# Side-chain replacements in a minibinder against a PAC domain-containing protein

The target is a PAC domain-containing protein, and the sequence used here may represent just one of its domains. The binding site is a largely helical face bordered by loops and short stretches of strand. None of the binders described has been made or tested, and all structures and effects on binding are predictions.

Target sequence: MLENISLEETLVGYYTWNIGQNLIYLDAVAARLREFSAEKAACGIPVEDFIAQIESGSRARVAKAVYNSLTNGVFYDQEYRIQLKSGGFRWLRTTGRVLLDSDQLPIMAMGTVRDVSAGKILLM

Starting binder sequence: DEKLVRELERLKREFRKRLKGVKSLMGFLQARIEYFRETHRVFRKHGVNPKNISKYIEIRFDPEEIMPRSEDKEELKELIELFEED

Folding the sequences together gives this model.
Amino acid sequence: MLENISLEETLVGYYTWNIGQNLIYLDAVAARLREFSAEKAACGIPVEDFIAQIESGSRARVAKAVYNSLTNGVFYDQEYRIQLKSGGFRWLRTTGRVLLDSDQLPIMAMGTVRDVSAGKILLM
Amino acid sequence: DEKLVRELERLKREFRKRLKGVKSLMGFLQARIEYFRETHRVFRKHGVNPKNISKYIEIRFDPEEIMPRSEDKEELKELIELFEED
Repeated sequence: MLENISLEETLVGYYTWNIGQNLIYLDAVAARLREFSAEKAACGIPVEDFIAQIESGSRARVAKAVYNSLTNGVFYDQEYRIQLKSGGFRWLRTTGRVLLDSDQLPIMAMGTVRDVSAGKILLM
Repeated sequence: DEKLVRELERLKREFRKRLKGVKSLMGFLQARIEYFRETHRVFRKHGVNPKNISKYIEIRFDPEEIMPRSEDKEELKELIELFEED
């Protein structure tokens, strides 16, 4: 039991975000965690679809954190619940860093996503 | 610089006009990002360090003036308030 929970919590998904085109690309782990098909993950997904998955009570906080990262270069690190198509929900922790062009404008971001649901159960 | 100030005031007016049409949280976020990009471009054009942007332009929002009629108006209000707290 704990070994299975630990394996899922140690798996790290990775993403890259082409900000100009507004397309987020996911590796297989990230796509599974967020319930996107491998095809969509490879073709790119707009950030709106990610924010739409987030529990409505957290969307404003996450949207503001995205803005702060893009404009102020603040390291992105947010925990939030997403609603699963399969039913129920999953706690995710998403981190990210922004890459700037020569004019100091954001051109892409990259980072990680993890399932942190097991930690939430233990704290209950 | 007089030219810089005029351009920034123009961007501020255009941003406020755009906000009148905002209907959603994502629409507001997108407008804010675009305003950031446009002001940054103007600063670059005039050789001004972007770190000084707050000294030259202040944006105030009245959530009541841009409150959407959409189903997500509570989360839009929350986002507007988070920007006003900065």

The 86-residue binder meets the site with its second and third helices, which initially cover target R59 to T71 and reach E48, I51 and the D103 loop. Each variant is built from and compared with the reference, meaning the best design up to that point. The starting binder is the first reference.

## R44K/E78L

Binder R44, on helix 2, rests against target D103 and forms a salt bridge with it. Binder E78, on helix 3, only grazes target G57 and A60. In simulations of the complex, R44K/E78L is predicted to bind less favorably than the reference and is set aside.

K44 keeps the salt bridge but not the packing, and L78 settles against A60. Binder F36 gains target L105, while binder H40 loses target Q104. Looser contact along that loop may contribute, although the two replacements cannot be judged separately.

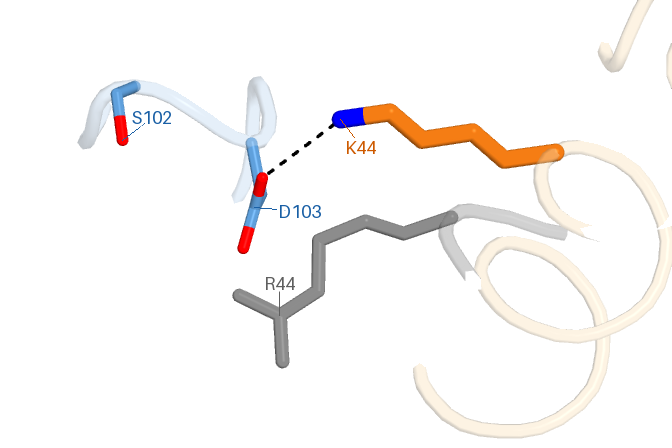
R44K beside target S102 and D103, with the old side chain in gray, the new one in orange and target residues in blue. These views use one predicted model apiece and draw its polar contacts as dashes; a bond that most other predictions lack is treated as absent in the text.

## L25P

Binder L25, early in helix 2, lies against target R59, A60 and A63. With L25P, predicted binding falls sharply, and the reference stands.

The variant has no reliable placement on the target. Proline has a shorter reach than leucine and restricts the backbone, changes that this particular sequence seems unable to absorb.

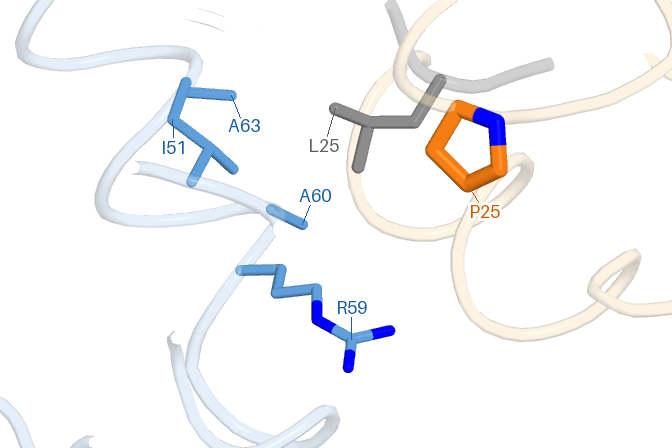
L25P with target I51, R59, A60 and A63.

## Q30R/R32M/F36Y

These replacements all lie on binder helix 2, where Q30 hydrogen-bonds to target E48, R32 leans on target Y67 and F36 contacts target T71. The variant is predicted to perform better than the reference and takes its place.

R30 packs against E48 and forms a salt bridge with it. M32 offers the Y67 ring a flexible, uncharged partner, and Y36 keeps the T71 contact while adding a hydrogen bond to its backbone. Each change is chemically plausible, but the gain belongs to the set.

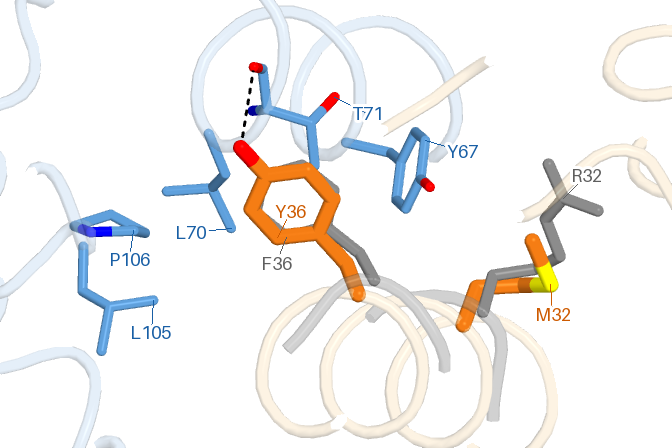
F36Y and R32M with target Y67, L70, T71, L105 and P106.

## L82Q

Binder L82, near the end of helix 3, touches target A60 and K64. Set against the reference, L82Q is inferior in computed binding and is not kept.

Q82 still reaches K64 but leaves A60. A polar amide is probably a poorer cover than leucine for the alanine methyl group and the aliphatic stem of the lysine.

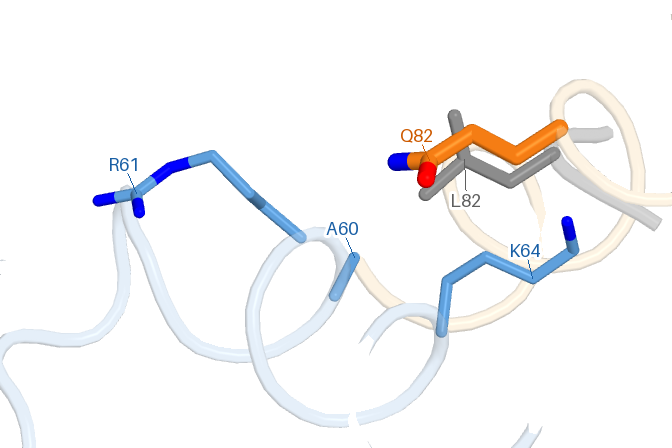
L82Q with target A60, R61 and K64.

## R44Y/E75S/L82I

Binder R44 pairs with target D103. On binder helix 3, E75 contacts target S56 and forms a salt bridge with R59, while L82 covers A60 and K64. R44Y/E75S/L82I is estimated to diminish predicted binding greatly, so the reference is retained.

The complex is too uncertain for new contacts to be read. Two charged partners disappear and a β-branched residue enters a helix, and any of these changes could contribute.

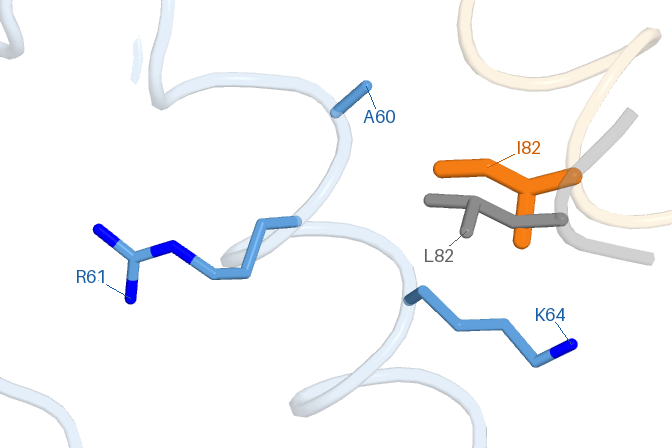
L82I with target A60, R61 and K64.

## E78P

In the current reference, binder E78 sits against target A60. The E78P variant is expected to bind far less tightly and is discarded.

No dependable binding geometry emerges. Proline lacks the amide hydrogen needed for helical hydrogen bonding, and in the middle of helix 3 it probably distorts the segment that presents binder L79, L82 and F83.

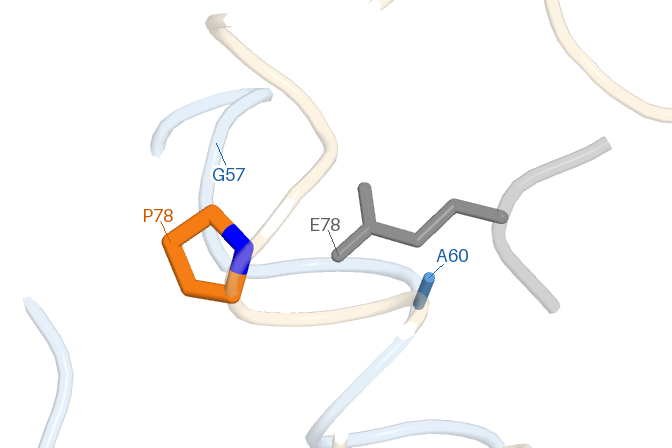
E78P, laid onto the reference pose, with target G57 and A60.

## I33M/R44Q/L82I

Binder I33 contacts target L70, binder R44 pairs with target D103, and binder L82 lies over target A60 and K64. The modelled binding of I33M/R44Q/L82I is much less favorable than that of the reference, which stays in place.

The position of the binder becomes uncertain. Both nonpolar replacements preserve hydrophobicity while altering shape, so a poorer fit is possible. L82I has now appeared in two strongly unfavorable variants, though never alone.

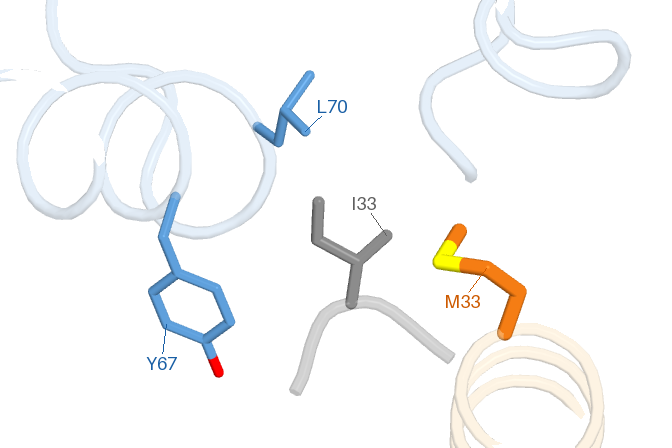
I33M, superposed on the reference pose, with target Y67 and L70.

## Y36Q

Binder Y36 rests on target T71 and hydrogen-bonds to its backbone. With Y36Q, the predicted direction of binding is downward, and tyrosine is kept.

Q36 touches target Y67 and T71 but lacks the hydrogen bond. Binder R37 also loses its bond to the target P106 backbone, and binder H40 loses contact with target L105. The aromatic ring may therefore help seat this stretch of helix 2 against the neighboring loop.

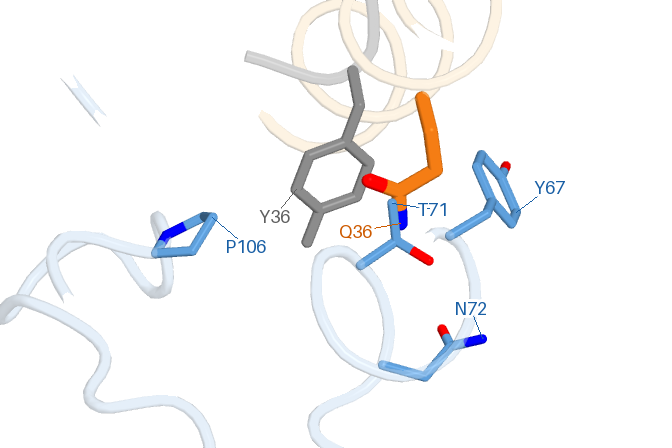
Y36Q with target Y67, T71, N72 and P106.

## M32Q/I53R

Binder M32 lies against target Y67, whereas binder I53 sits in a loop and has no persistent target contact. M32Q/I53R is predicted to perform far worse than the reference and is dropped.

The variant finds no well-defined position. Glutamine may be a poorer partner for the aromatic ring, or arginine at 53 may disturb the binder's own fold. The pair does not distinguish these possibilities.

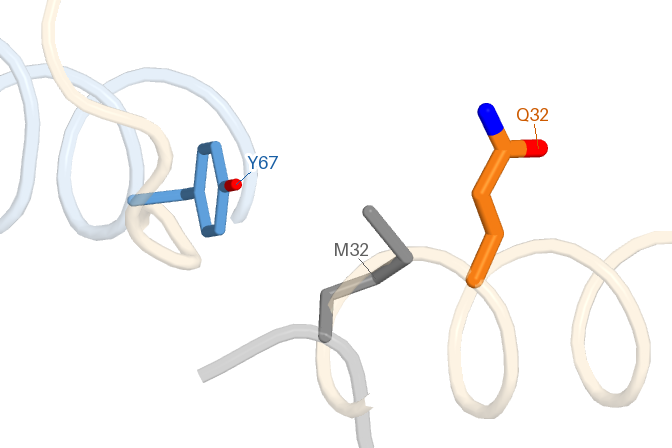
M32Q, laid onto the reference pose, with target Y67.

## L29A/Y36S/R37E

On binder helix 2, L29 contacts target A63 and Y67, Y36 engages target T71, and R37 hydrogen-bonds to the target P106 backbone. Compared with the reference, L29A/Y36S/R37E is greatly inferior in modelled binding and is not pursued.

No trustworthy complex results. Alanine and serine remove much of the helix's contact surface, and glutamate cannot donate a hydrogen bond to a backbone carbonyl as arginine can. These losses probably compound one another.

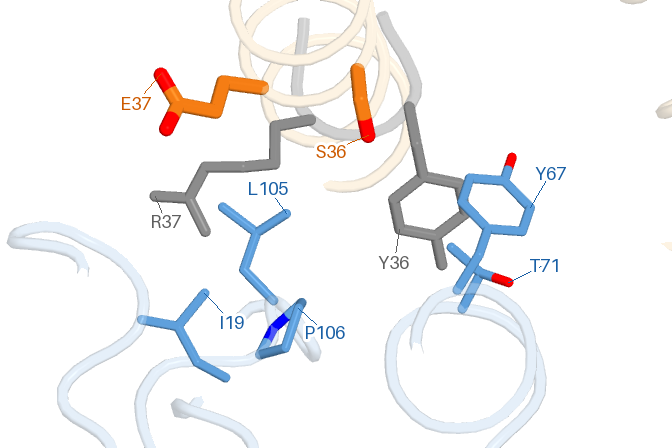
Y36S and R37E, superposed on the reference pose, with target I19, Y67, T71, L105 and P106.

## R44F/L79K/L82V

Binder R44 pairs with target D103, binder L79 covers target A63 and K64, and binder L82 covers target A60 and K64. R44F/L79K/L82V is estimated to weaken binding severely, leaving the reference unchanged.

The binding mode is unresolved. Lysine at 79 would bring a positive charge to a nonpolar patch beside K64, and valine at 82 would shorten the neighboring contact. Both are plausible liabilities, while the effect of F44 is unknown.

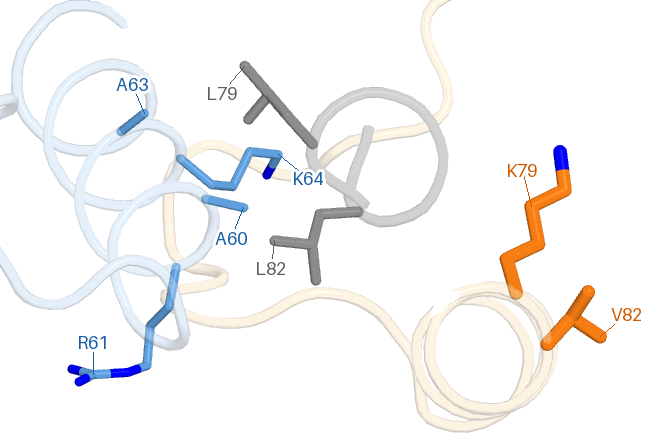
L82V and L79K, laid onto the reference pose, with target A60, R61, A63 and K64.

## R44I

Here the packing and salt bridge between binder R44 and target D103 are examined without any other change. R44I is predicted to bind more tightly and becomes the reference.

I44 still touches D103 despite having no charge, and binder R37 gains a contact with target I19. The salt bridge is evidently dispensable in the prediction. An exposed ion pair often contributes little, and the compact isoleucine may let helix 2 settle more closely. This also makes loss of that charge a doubtful explanation for earlier setbacks.

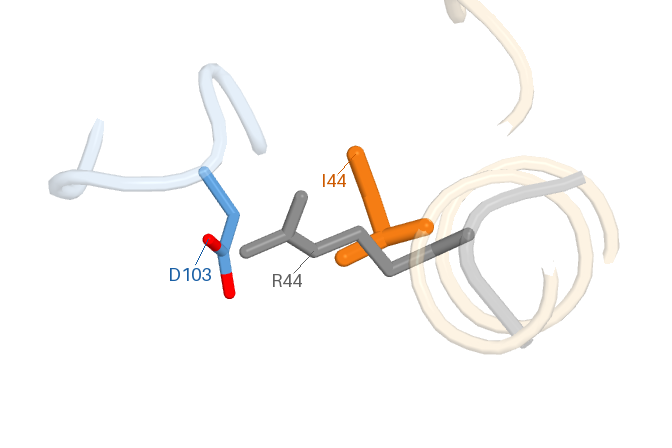
R44I with target D103.

## L25P with isoleucine at 44

Binder L25 still contacts target R59, A60 and A63 in the updated reference. In simulations, the L25P variant is predicted to bind far less favorably and is again set aside.

As before, the binder cannot be placed with confidence. Isoleucine 44, at the far end of helix 2, apparently does not offset the local cost of proline.

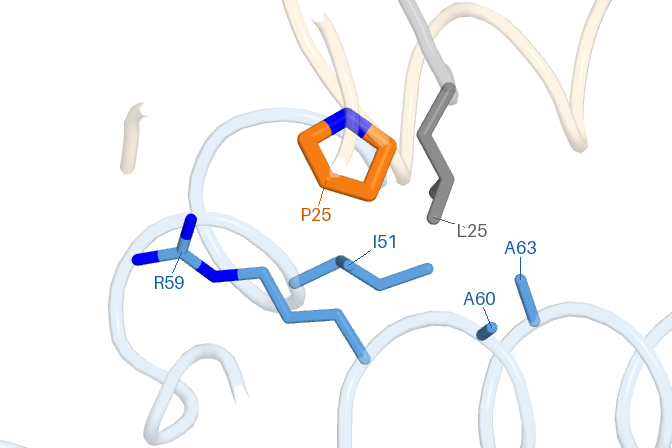
L25P, superposed on the reference pose, with target I51, R59, A60 and A63.

## M32I

The partner of binder M32 is target Y67. With M32I alone, computed binding drops steeply, and methionine stays.

I32 still touches Y67, so the contacts do not explain the size of the effect. Methionine and the original arginine are both long and unbranched near the backbone, and the stiffer, β-branched isoleucine may fit the ring or the helix less well.

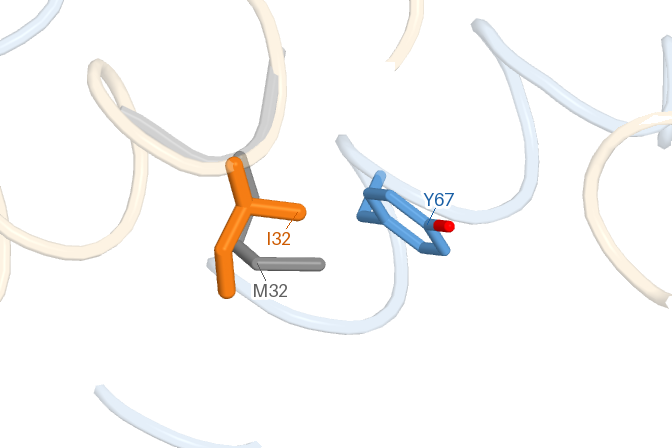
M32I with target Y67.

## M32I/F83Y

Binder M32 contacts target Y67, and binder F83, on helix 3, contacts both Y67 and K64. M32I/F83Y is predicted to perform much worse than the reference and is not adopted.

This time no credible arrangement of the complex is obtained. Because M32I is already strongly unfavorable alone, the result says little about the hydroxyl added at 83, beyond showing that it offers no rescue.

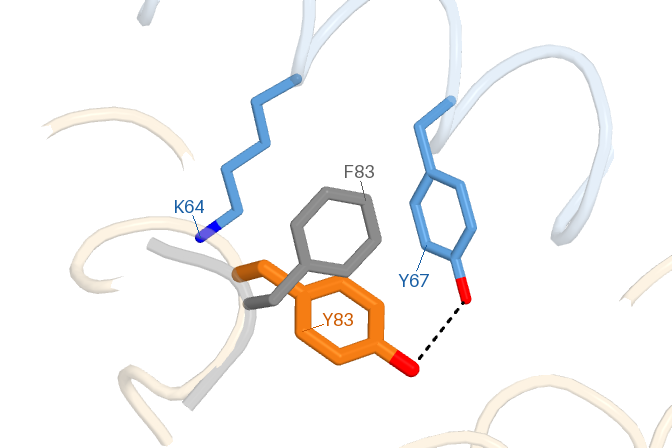
F83Y with target K64 and Y67.

## E78D

Binder E78 makes contact with target A60. In predicted binding, E78D is essentially indistinguishable from the reference, which is retained.

The shorter D78 only brushes A60, and binder E75 loses its contact with target S56. These peripheral contacts appear to matter little. Together with E78P, this suggests that an intact helix counts for more here than side-chain reach.

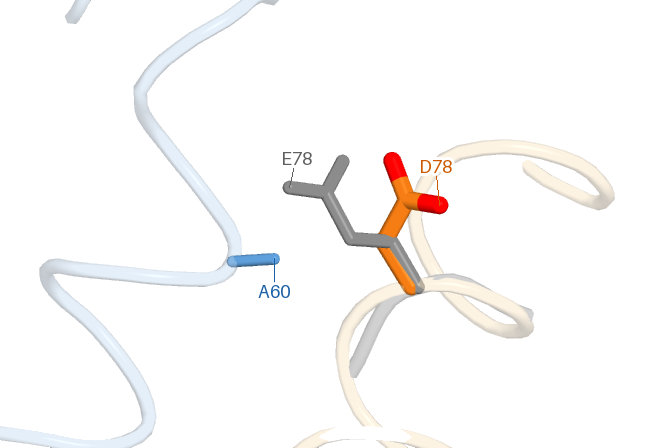
E78D with target A60.

## M26G/M67N

Binder M26, on helix 2, lies against target V47, E48 and I51. Binder M67 is a loop residue with no lasting target contact. M26G/M67N is estimated to boost binding and is carried forward as the reference.

G26 only skims E48 and I51, and N67 stays clear of the target. Binder L29, however, gains target I51 and V66, and binder I33 gains target W17. Binder Y36 and H40 lose their hydrogen bonds to the target T71 and Q104 backbones, respectively, and binder E75 loses contact with target S56. Removing the bulk at 26 may let helix 2 sit deeper, although the loop replacement could also contribute.

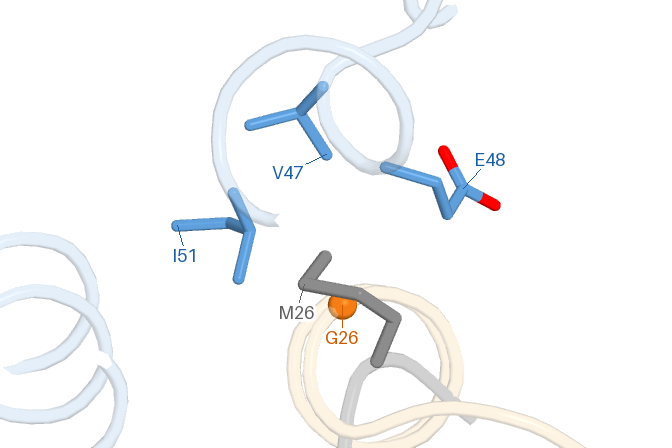
M26G with target V47, E48 and I51.

## L25P/S70P/E75D

Binder L25 now touches target R59 and A60, and binder S70, at the start of helix 3, makes no stable target contact. Binder E75 lies against target G57, R59 and A60 and hydrogen-bonds to the backbone from G57 through A60. L25P/S70P/E75D is expected to bind more tightly and becomes the new reference.

P25 retains contact with R59, and P70 stays off the target. D75 hydrogen-bonds to S56 and the G57 backbone, and it packs against R59 while forming a salt bridge with it.

Proline at 25 was strongly disfavored twice, so its effect depends on context. The adjacent G26 and the shifted interface may accommodate it, or the accompanying replacements may compensate. Proline often suits a helix start, as at 70, but no single replacement can be credited.

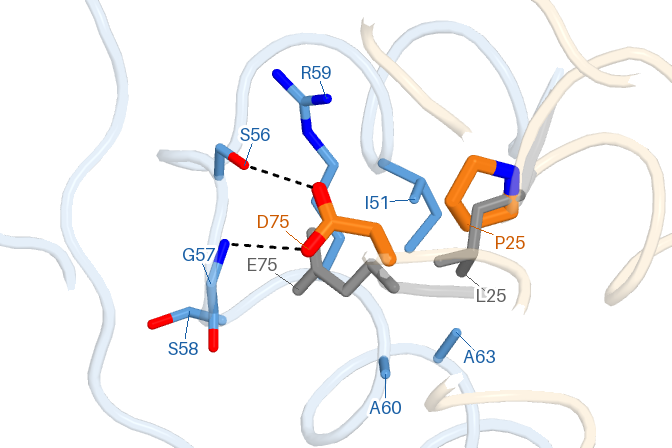
E75D and L25P with target I51, S56, G57, S58, R59, A60 and A63.

## Y36G/H40F/L79I

Binder Y36 contacts target Y67, T71 and P106. Binder H40 rests on target Q104 and L105 and hydrogen-bonds to the D103 and L105 backbones, while binder L79 covers target A60, A63 and K64. Y36G/H40F/L79I is computed to bind far less favorably than the reference and is discarded.

The complex is poorly defined. Glycine removes the ring at 36, phenylalanine cannot make the hydrogen bonds of histidine, and isoleucine reshapes the contact at 79. The damage is probably shared.

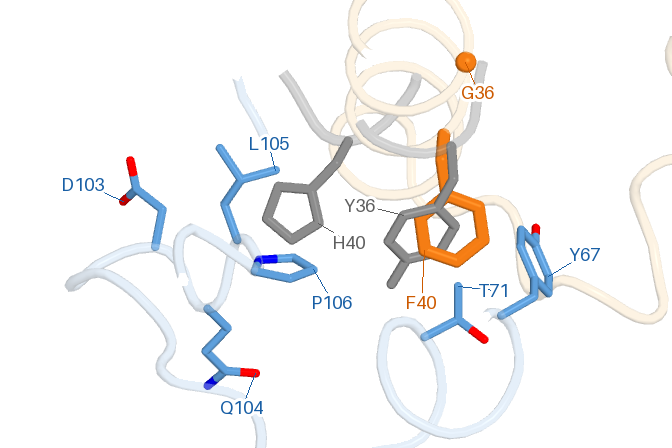
H40F and Y36G, laid onto the reference pose, with target Y67, T71, D103, Q104, L105 and P106.

## Final design and preferences of the site

The best design carries L25P/M26G/Q30R/R32M/F36Y/R44I/M67N/S70P/E75D. Its interface is modelled with confidence, and its predicted binding is far better than that of the starting binder.

Final binder sequence: DEKLVRELERLKREFRKRLKGVKSPGGFLRAMIEYYRETHRVFIKHGVNPKNISKYIEIRFDPEEINPRPEDKEDLKELIELFEED

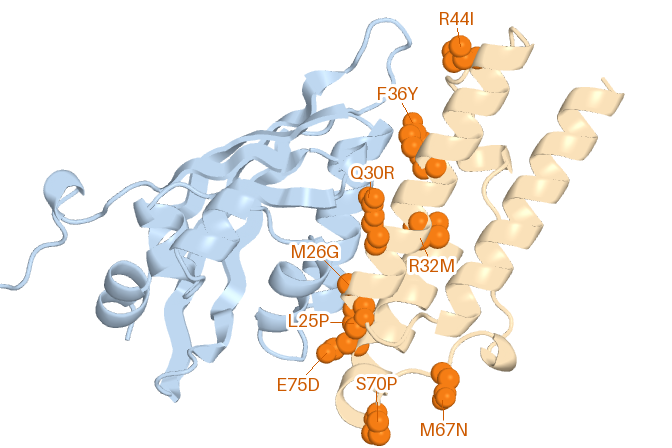
The final complex, with the target in pale blue, the binder in pale orange and side chains that differ from the start as orange spheres.

The predictions favor a nonpolar center built around target Y67. Binder L29 and I33 reach toward target I51, V66, W17 and L70, while a flexible methionine at 32 and an aromatic ring at 36 flank Y67. On helix 3, binder L79, L82 and F83 cover the patch formed by target A60, A63, K64 and Y67. Single replacements support the choices at 32, 36 and 82, whereas the others rest on contacts and combined changes.

At the rim, the favored design places binder R30 beside target E48 and uses binder R37 and H40 to hydrogen-bond to the backbone of the D103 to P106 loop. Acidic binder residues meet the target's basic ones, with D72 and D75 at R59 and D86 at K64. Not every charge needs a partner, since isoleucine at 44 is preferred to arginine beside target D103. Position 78 accepts either acidic residue, and glycine at 26 is favored in combination with N67.

The predictions disfavor isoleucine at 32, glutamine at 36 or 82, proline in the middle of helix 3, and combinations that shrink or reshape several central side chains at once. Proline at 25 is accepted only in the later context of G26, N67, P70 and D75, and is best avoided as an isolated change.